Swapping side chains in an antibody against a Colwellia DUF4878 protein

The starting design is an antibody Fv, modelled with its VH and VL loops resting across a patch of helices and connecting loops on a DUF4878 domain-containing protein from an unclassified Colwellia. Every structure here is predicted, and every verdict on binding is computed from those structures, not measured.

Target sequence: MSEKQVATSFFNAIYNEKDIDKAIALSSADFKKEIEKYHTASNVARRLFNMSFDSVSLHTSAKKKQILDNYNIQVTMMIQFTGKRDGNSYKDYKKILLIKNKDQWLVDKLVED

Starting design: VH: EVQLVQSGAEVKKPGASVKVSCKASGYTFTDYYIYWVRQAPGQGLEWIGEIFPLPGSSNFNEKFKSRATLTVDTSTSTAYLELSSLRSEDTAVYYCARIGNEAYWGQGTLVTVSS VL: DIQMTQSPSSLSASVGDRVTITCKASQNIYNELAWFQQKPGKAPKGLIRSASTLLSGVPSRFSGSGSGTDFTLTISSLQPEDFATYYCQQLLSLPLTFGQGTKVEIK

A model of the two together, with the target as the first chain:
């Protein structure tokens, strides 16, 4: 899976599927520990991301690639959320870091601005 | 070993307040929510609210929001539930719980409200 | 608020029986449902999270299934220590709400 596919699958699991185990499987060991604190996908959305939707469309945008060592690569990516809550339309954005571990892209952390 | 140890039983008069403590051990206190649940005699479970110890943010069942306060003391790894303006229907066992991939519950605190 | 309705309210069964308890949500809660066991005078004990994921230390005779609005807790071979009241809880939205409970008794 590409870094874009991993990022969209992760947030789709949280917001549209309500499947925290799928979100955990797409996460690094460190991010898994953070997500597990919240118990449910809905609580991750509410508490970790402070952003709730009834359903969302996800669009990847702006990314910054960094080569850490040898071929260890990380990507900072902006994800656009377009969705509805209580009948009103909202747009929001989250910035995330993805890392590549043994040819597998994983969501590693929420990047704060 | 994860443990949640609650304060002892309380007897209160209507209109009083009660403060129940829940001391956590065996894990990083600031990493997990503490849930508060009560159970009136012979009845089911009712969620009161939750608190995340750092930064101490809480959410409440609207039924309790005007009378309940959730706090933590991170230096002693202790969570507190304070319920004010007590009535006889507040007579219940009050539980704290840490719920995640594993679930841990305190032993419960009986609060009896009688005149 | 999301209402959780359990069925039956009580049942009697023998050791070795297969026991099935159902829980119905008033709206779609996806898989954000937990099951708890409570014995008289004791705190609840977690059994299952995410509708079907067994918590650590819970015997494999317990299983959960379902999604959306209809959920089932199954005990494949009832043991003497399983006589208790069982609760479901939805975790999709606040306030978190429990079913009314199902009491499992030995004949």
């Amino acid at each position: 899976m590409s870094e874009k596919q991993v990022a969209t699958s992760f947030f789709n699991a949280i917001y549209n599927e309500k499947d925290i185990d799928k979100a955990i499987a797409l996460s690094s060991a460190d991010f898994k520990k953070e997500i597990e604190k919240y118990h449910t996908a809905s609580n991750v959305a509410r508490r970790l991301f402070n952003m709730s939707f009834d359903s969302v469309s996800l669009h990847t945008s702006a990314k910054k690639k960094q080569i850490l060592d040898n071929y260890n690569i990380q990507v900072t990516m902006m994800i656009q959320f377009t969705g509805k809550r209580d009948g009103n339309s909202y747009k929001d954005y989250k910035k995330i870091l993805l890392i590549k571990n043994k040819d597998q892209w994983l969501v590693d952390k929420l990047v704060e601005d | 070993e994860v443990q949640l140890v609650q304060s002892g039983a309380e007897v209160k008069k209507p209109g009083a307040s009660v403060k129940v403590s829940c001391k956590a051990s065996g894990y990083t206190f600031t990493d997990y929510y503490i849930y508060w649940v009560r159970q009136a005699p012979g009845q089911g479970l009712e969620w009161i609210g939750e608190i995340f110890p750092l930064p101490g943010s809480s959410n409440f069942n609207e039924k309790f929001k005007s009378r309940a306060t959730l706090t933590v003391d991170t230096s002693t790894s202790t969570a507190y539930l304070e319920l004010s303006s007590l009535r006889s229907e507040d007579t219940a066992v009050y539980y704290c719980a840490r719920i995640g991939n594993e679930a841990y519950w305190g032993q419960g605190t009986l609060v009896t409200v009688s005149s | 608020d999301i209402q959780m309705t359990q069925s039956p309210s009580s049942l009697s069964a023998s050791v070795g029986d297969r026991v099935t308890i159902t829980c119905k949500a008033s709206q779609n809660i996806y898989n954000e449902l937990a099951w708890f066991q409570q014995k008289p005078g004791k705190a609840p004990k977690g059994l299952i999270r995410s509708a079907s994921t067994l918590l650590s230390g819970v015997p494999s005779r317990f299983s959960g299934s379902g999604s959306g609005t209809d959920f089932t807790l199954t005990i494949s071979s009832l043991q003497p220590e399983d006589f208790a009241t069982y609760y479901c809880q939805q975790l999709l939205s606040l306030p978190l709400t429990f079913g009314q409970g199902t009491k499992v008794e030995i004949k």

Numbering runs sequentially along each chain. Antibody residues are marked VH or VL, and unmarked residues belong to the target.

On one side, VH D31 forms a salt bridge with K37, VH Y33 lies against Y38 and R47, and VH E50 pairs with R47. In the middle, VH I99 and VL L91 meet the loop residues H39 and T40. On the other side, VL Y30 and VL E32 lean on K18, while VL R49 pairs with D21. Each design is built on the best one so far, the parent sequence, and compared with it.

The first swap is VL S50M, at a CDR-L2 serine that only grazes I20 and D21. This design is expected to be a stronger binder and becomes the parent sequence. The methionine settles against I20, and VH S57 picks up a hydrogen bond to R47. A longer, nonpolar side chain probably covers the isoleucine better than serine can.

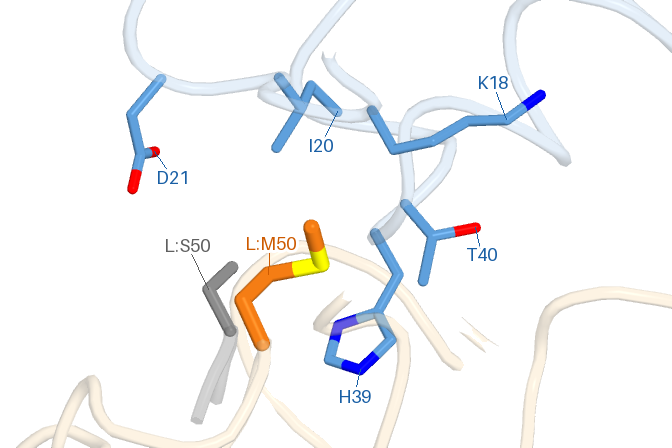
VL S50M beside I20 and D21, with the old side chain in gray, the new one in orange and target residues in blue. Each close-up shows one of several predicted models, with close polar atoms joined by dashes; the text follows the consensus of the predictions, so the two can differ.

VH D31W replaces the CDR-H1 aspartate that pairs with K37. The result is expected to be a much weaker binder, and it cannot be placed reliably on the target. Tryptophan likely sacrifices the attraction to lysine while adding considerable bulk.

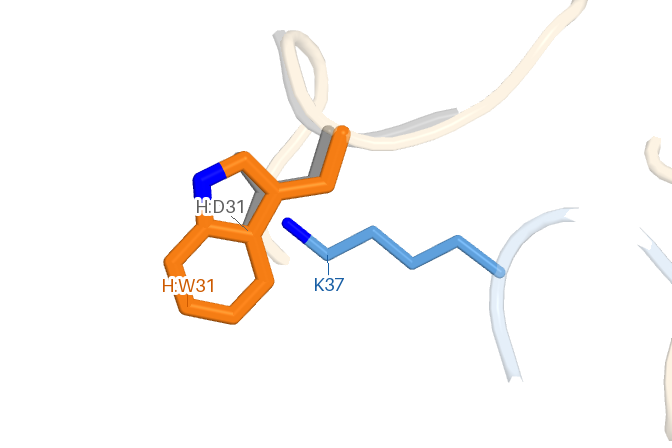
VH D31W near K37, overlaid on the parent's pose.

VH Y32W/G100R changes a tyrosine that brushes K37 and a CDR-H3 glycine whose backbone hydrogen-bonds to H39. A much weaker binder is expected, with no dependable binding position. There may be little room for arginine where glycine sat, though either swap could be responsible.

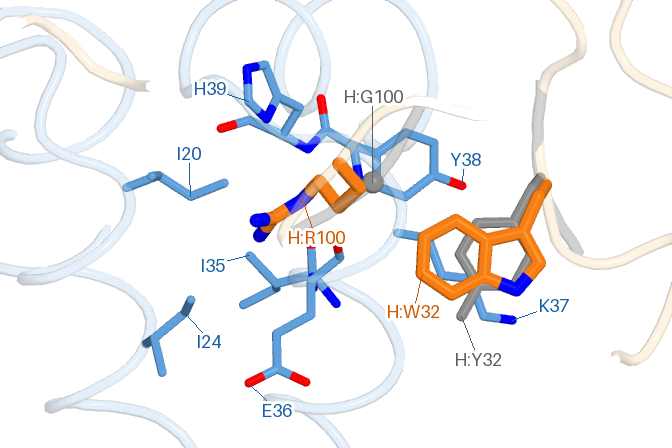
VH Y32W/G100R overlaid on the parent's pose, near E36, K37, Y38 and H39.

In VH D31L/F52S, the outgoing aspartate pairs with K37 and the outgoing CDR-H2 phenylalanine rests on Y38. This too is expected to be a much weaker binder. Its placement is uncertain, plausibly because it gives up both a charge pair and an aromatic contact.

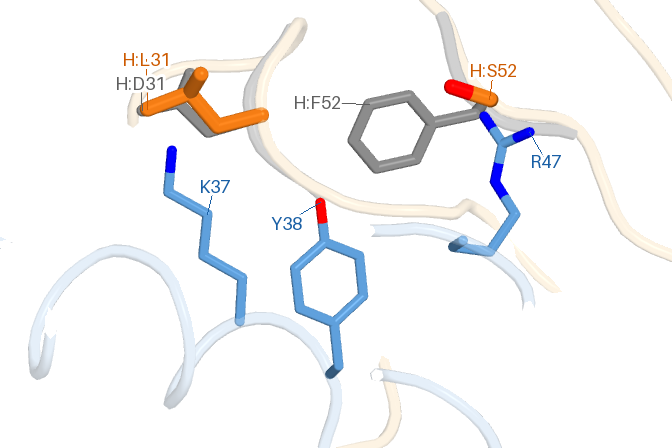
VH D31L/F52S overlaid on the parent's pose, with K37, Y38 and R47.

VL Y30F removes the hydroxyl from the CDR-L1 ring lying against K18. The design is expected to be a comparable binder, so the parent sequence stays. Phenylalanine keeps the same contact, suggesting that the hydroxyl adds little.

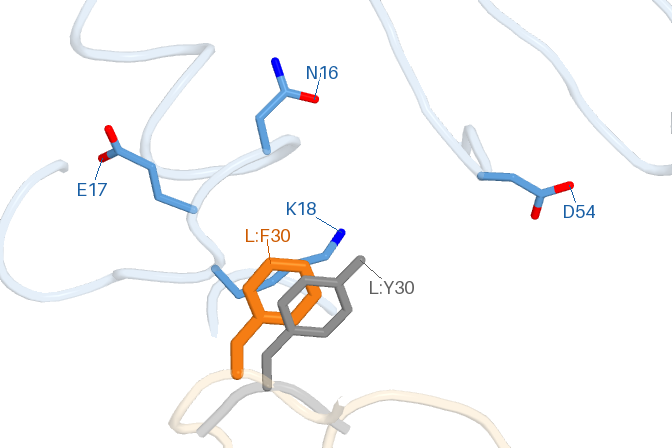
VL Y30F beside N16, E17 and K18.

VH Y32F/VL L91H alters the tyrosine at the edge of K37 and the CDR-L3 leucine on T40. The pair is expected to make a much weaker binder, and no trustworthy pose emerges. Histidine's rigid, polar ring may fit poorly against the target loop, but its effect cannot be separated from that of the lost hydroxyl.

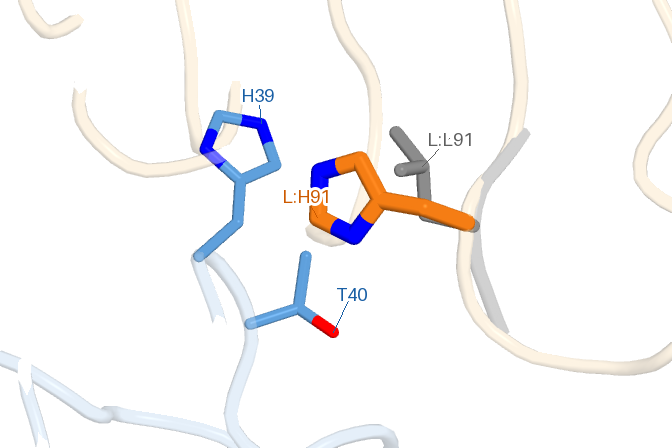
VL L91H overlaid on the parent's pose, next to H39 and T40.

Next is VH N101L, at a CDR-H3 asparagine that makes only glancing contact with E36 in the parent sequence. It is expected to be a stronger binder, and the swap is kept. Leucine nestles against I20, I24 and E36, while its backbone hydrogen-bonds to the backbones of E36 and Y38. Elsewhere, VL M50 reaches D19 and VH S57 loses its bond to R47. The target's isoleucines offer a greasy surface that likely suits leucine better, and covering it may help seat the loop.

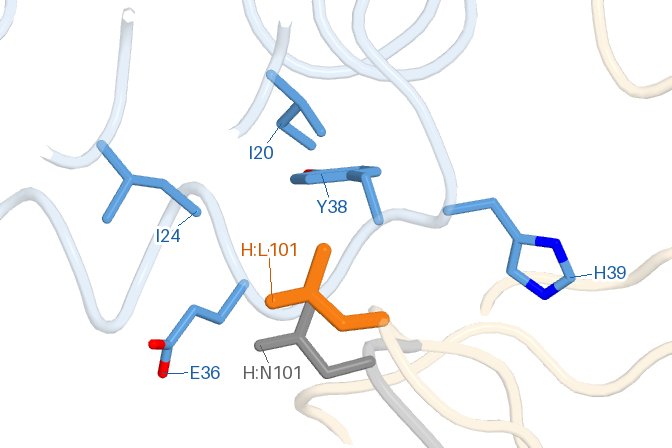
VH N101L among I20, I24, E36 and Y38.

VH Y33R/VL L92H replaces a tyrosine that lies on Y38 and hydrogen-bonds to R47, along with a leucine that touches K18 and bonds to R46 through its backbone. The expectation is a much weaker binder, with no settled position on the target. Putting arginine beside R47 could trade ring packing for charge repulsion, although the histidine may also contribute.

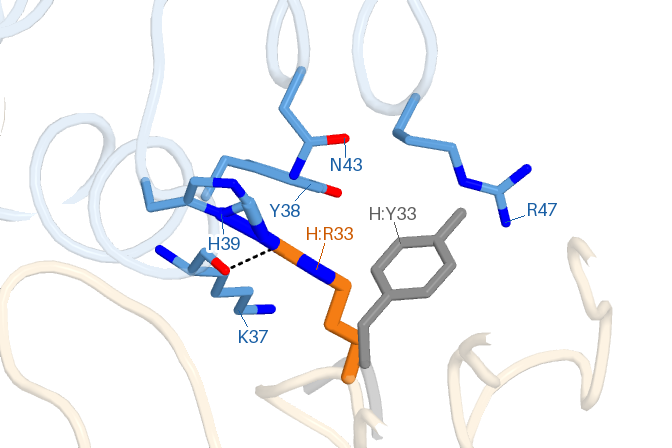
VH Y33R near Y38, N43 and R47.

VL L91Q/L96I changes two CDR-L3 leucines. The first now sits against H39 and T40, with a backbone hydrogen bond to T40, and the second has no lasting target contact. This design is expected to be a stronger binder, and both swaps join the parent sequence. Glutamine keeps the packing and hydrogen-bonds to H39, VL E32 gains a bond to T40, and VL I96 stays off the target. A flexible amide plausibly suits this polar loop, though the isoleucine could help indirectly.

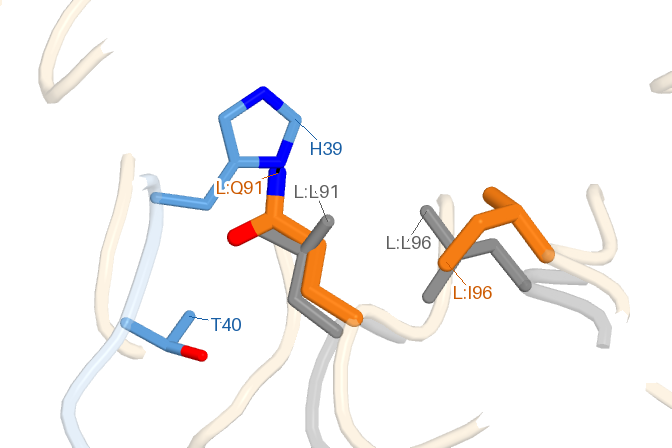
VL L91Q/L96I with H39 and T40.

VL L92I changes the leucine whose backbone hydrogen-bonds to R46. It is expected to be neither a stronger nor a weaker binder, and the parent sequence is retained. The bond to R46 survives, as makes sense for a main-chain contact, while VL E32 loses its bond to T40 at no apparent cost.

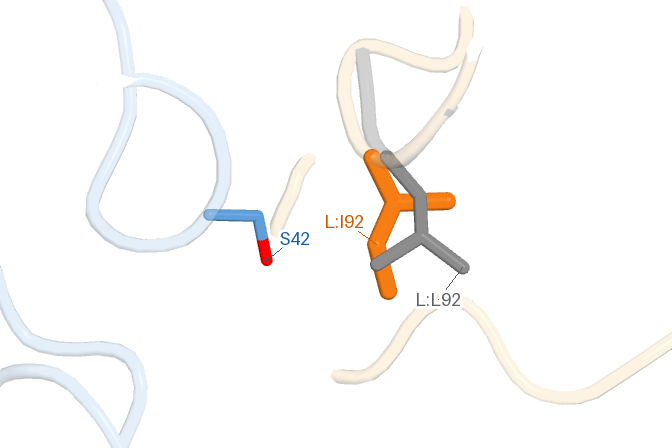
VL L92I near S42.

VH D31N/Y33L swaps out the aspartate paired with K37 and the tyrosine resting on Y38 and R47. A much weaker binder is expected. Asparagine still touches K37 but forms no salt bridge, and leucine makes no consistent contact. VH F52 now meets Y38 and R47, yet the hydrogen bonds from VH L101 to Y38 and from VL Q91 to H39 disappear. Losing the charge and the ring together seems to loosen the center of the interface too.

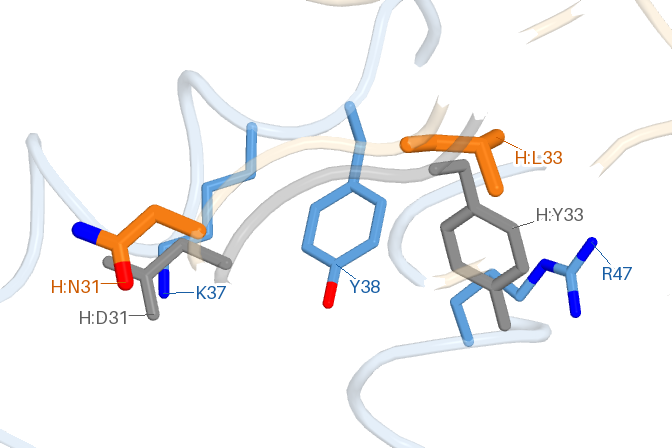
VH D31N/Y33L beside K37, Y38 and R47.

VL P95K replaces a CDR-L3 proline that has no regular contact with the target. The design is expected to be a weaker binder. Lysine finds no partner either, while VH Y33 loses touch with Y38, VH Y35 stops packing against H39, and VL E32 drops its bond to T40. Proline's rigidity may hold the loop in a shape that supports its neighbors.

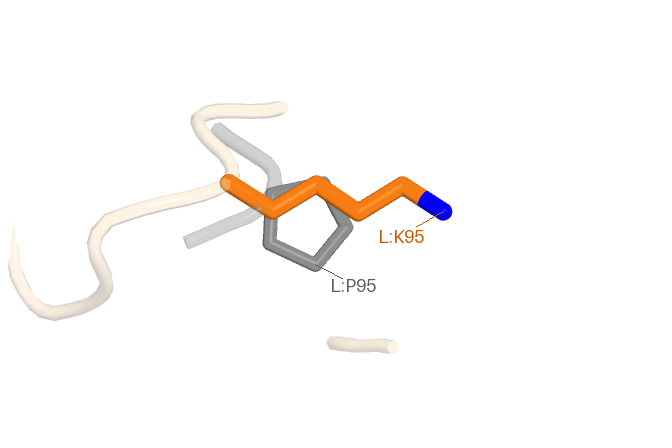
VL P95K, with no target residue close enough to draw.

VH D31Y/I99Q changes the partner of K37 and the CDR-H3 isoleucine against H39. It is expected to be a much weaker binder, and its pose is unresolved. Removing the salt bridge, disturbing the nonpolar contact with H39, or both could explain this.

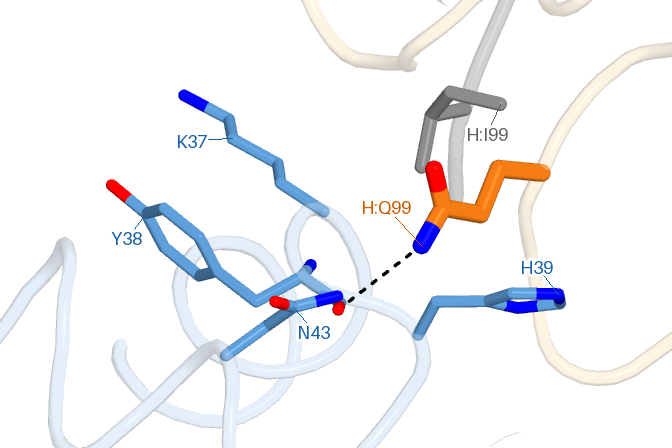
VH I99Q near Y38, H39 and N43.

VL N31Q/L92I lengthens a CDR-L1 asparagine that hydrogen-bonds to the backbone of K18, and revisits the leucine whose backbone bonds to R46. This combination is expected to be a stronger binder and becomes the parent sequence. Glutamine bonds to the backbones of both E17 and K18, and the R46 bond persists. VH L101 regains contact with I24, while VL E32 loses its T40 bond and S42 packing and VL M50 leaves D19. Since VL L92I alone changed little, glutamine's extra reach is the likelier cause.

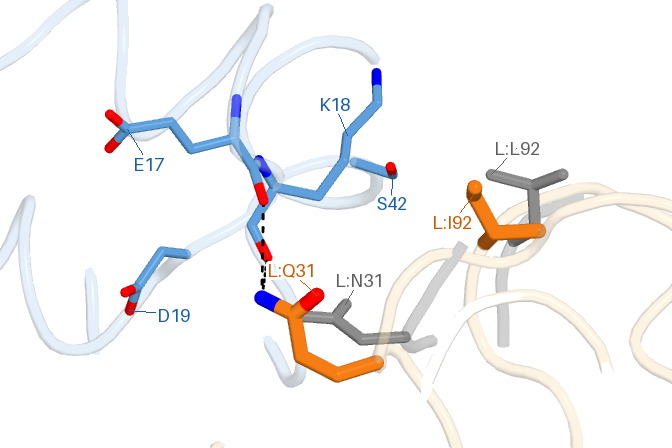
VL N31Q/L92I with E17, K18, D19 and S42.

VL Q31N/Q91T shortens the glutamine bonded to E17 and K18 and the one lying against H39 and T40. The outcome is expected to be a much weaker binder. Asparagine reaches only K18, and threonine keeps the packing but lacks the backbone bond to T40. VH Y35 lets go of H39 and VL E32 loses its bond to A41, although the contacts shed in the previous design return. Both shorter side chains may matter, with threonine perhaps unsettling the fit around H39.

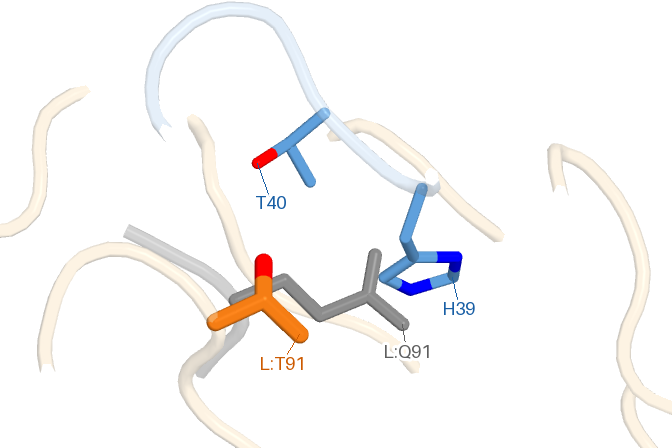
VL Q91T beside H39 and T40.

VH Y33K/VL Y30F changes the tyrosine that covers Y38 and bonds to R47, plus the tyrosine on K18. It is expected to be a much weaker binder, with no reliable pose. VL Y30F made little difference in an earlier parent sequence, so suspicion falls on the lysine, which removes a ring and brings positive charge near R47.

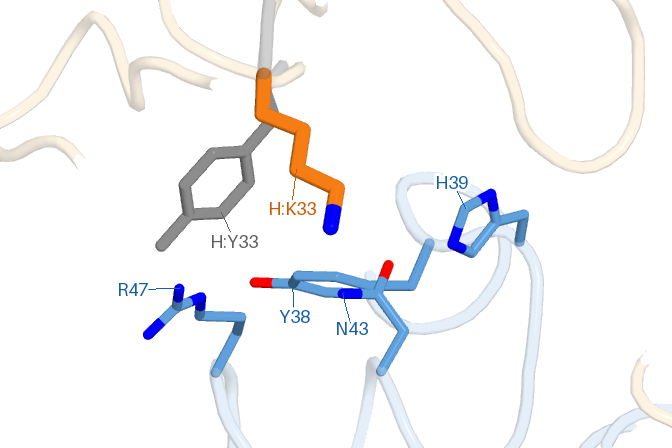
VH Y33K overlaid on the parent's pose, near Y38 and R47.

The best design overall is therefore the one produced by VL N31Q/L92I. It carries VH N101L and VL N31Q/S50M/L91Q/L92I/L96I, has a confidently predicted interface, and is expected to be a much stronger binder than the starting design.

Final design: VH: EVQLVQSGAEVKKPGASVKVSCKASGYTFTDYYIYWVRQAPGQGLEWIGEIFPLPGSSNFNEKFKSRATLTVDTSTSTAYLELSSLRSEDTAVYYCARIGLEAYWGQGTLVTVSS VL: DIQMTQSPSSLSASVGDRVTITCKASQNIYQELAWFQQKPGKAPKGLIRMASTLLSGVPSRFSGSGSGTDFTLTISSLQPEDFATYYCQQQISLPITFGQGTKVEIK

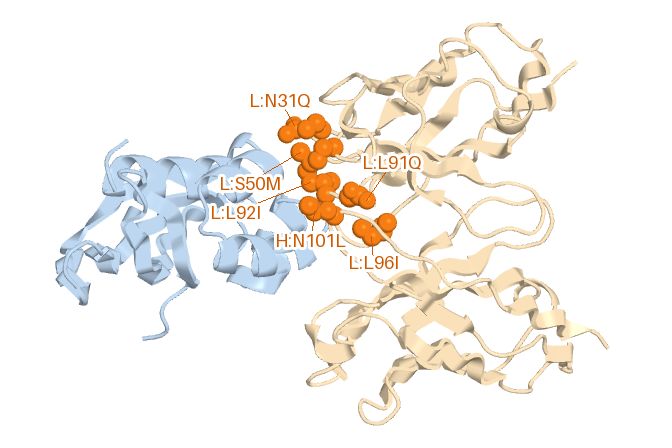
The whole final complex, with the target in pale blue, the binder in pale orange and side chains that differ from the start as orange spheres.

For this target, the predictions favor nonpolar side chains over the helical patch at I20 and I24, supplied by VH L101 and, at I20, VL M50. Along the target's loops they favor polar groups with reach: VL Q31 for the backbone of E17 and K18, and VL Q91, introduced alongside VL I96, for H39 and T40. VH Y35 and VH I99 also meet H39, and VL E32 bonds to A41 and S42.

They also favor keeping the acidic VH D31 opposite K37 and the aromatic VH Y33 against Y38 and R47. Every design that changes either is predicted to bind much more weakly, though most carry a second swap. The salt bridges from VH E50 to R47 and VL R49 to D21 remain, but are never varied. VL position 30 accepts tyrosine or phenylalanine, and VL position 92 leucine or isoleucine. The predictions argue against replacing VL P95 with lysine and, more tentatively because the swaps come in pairs, against positive charge at VH position 33, bulk at VH G100, and histidine or threonine at VL position 91.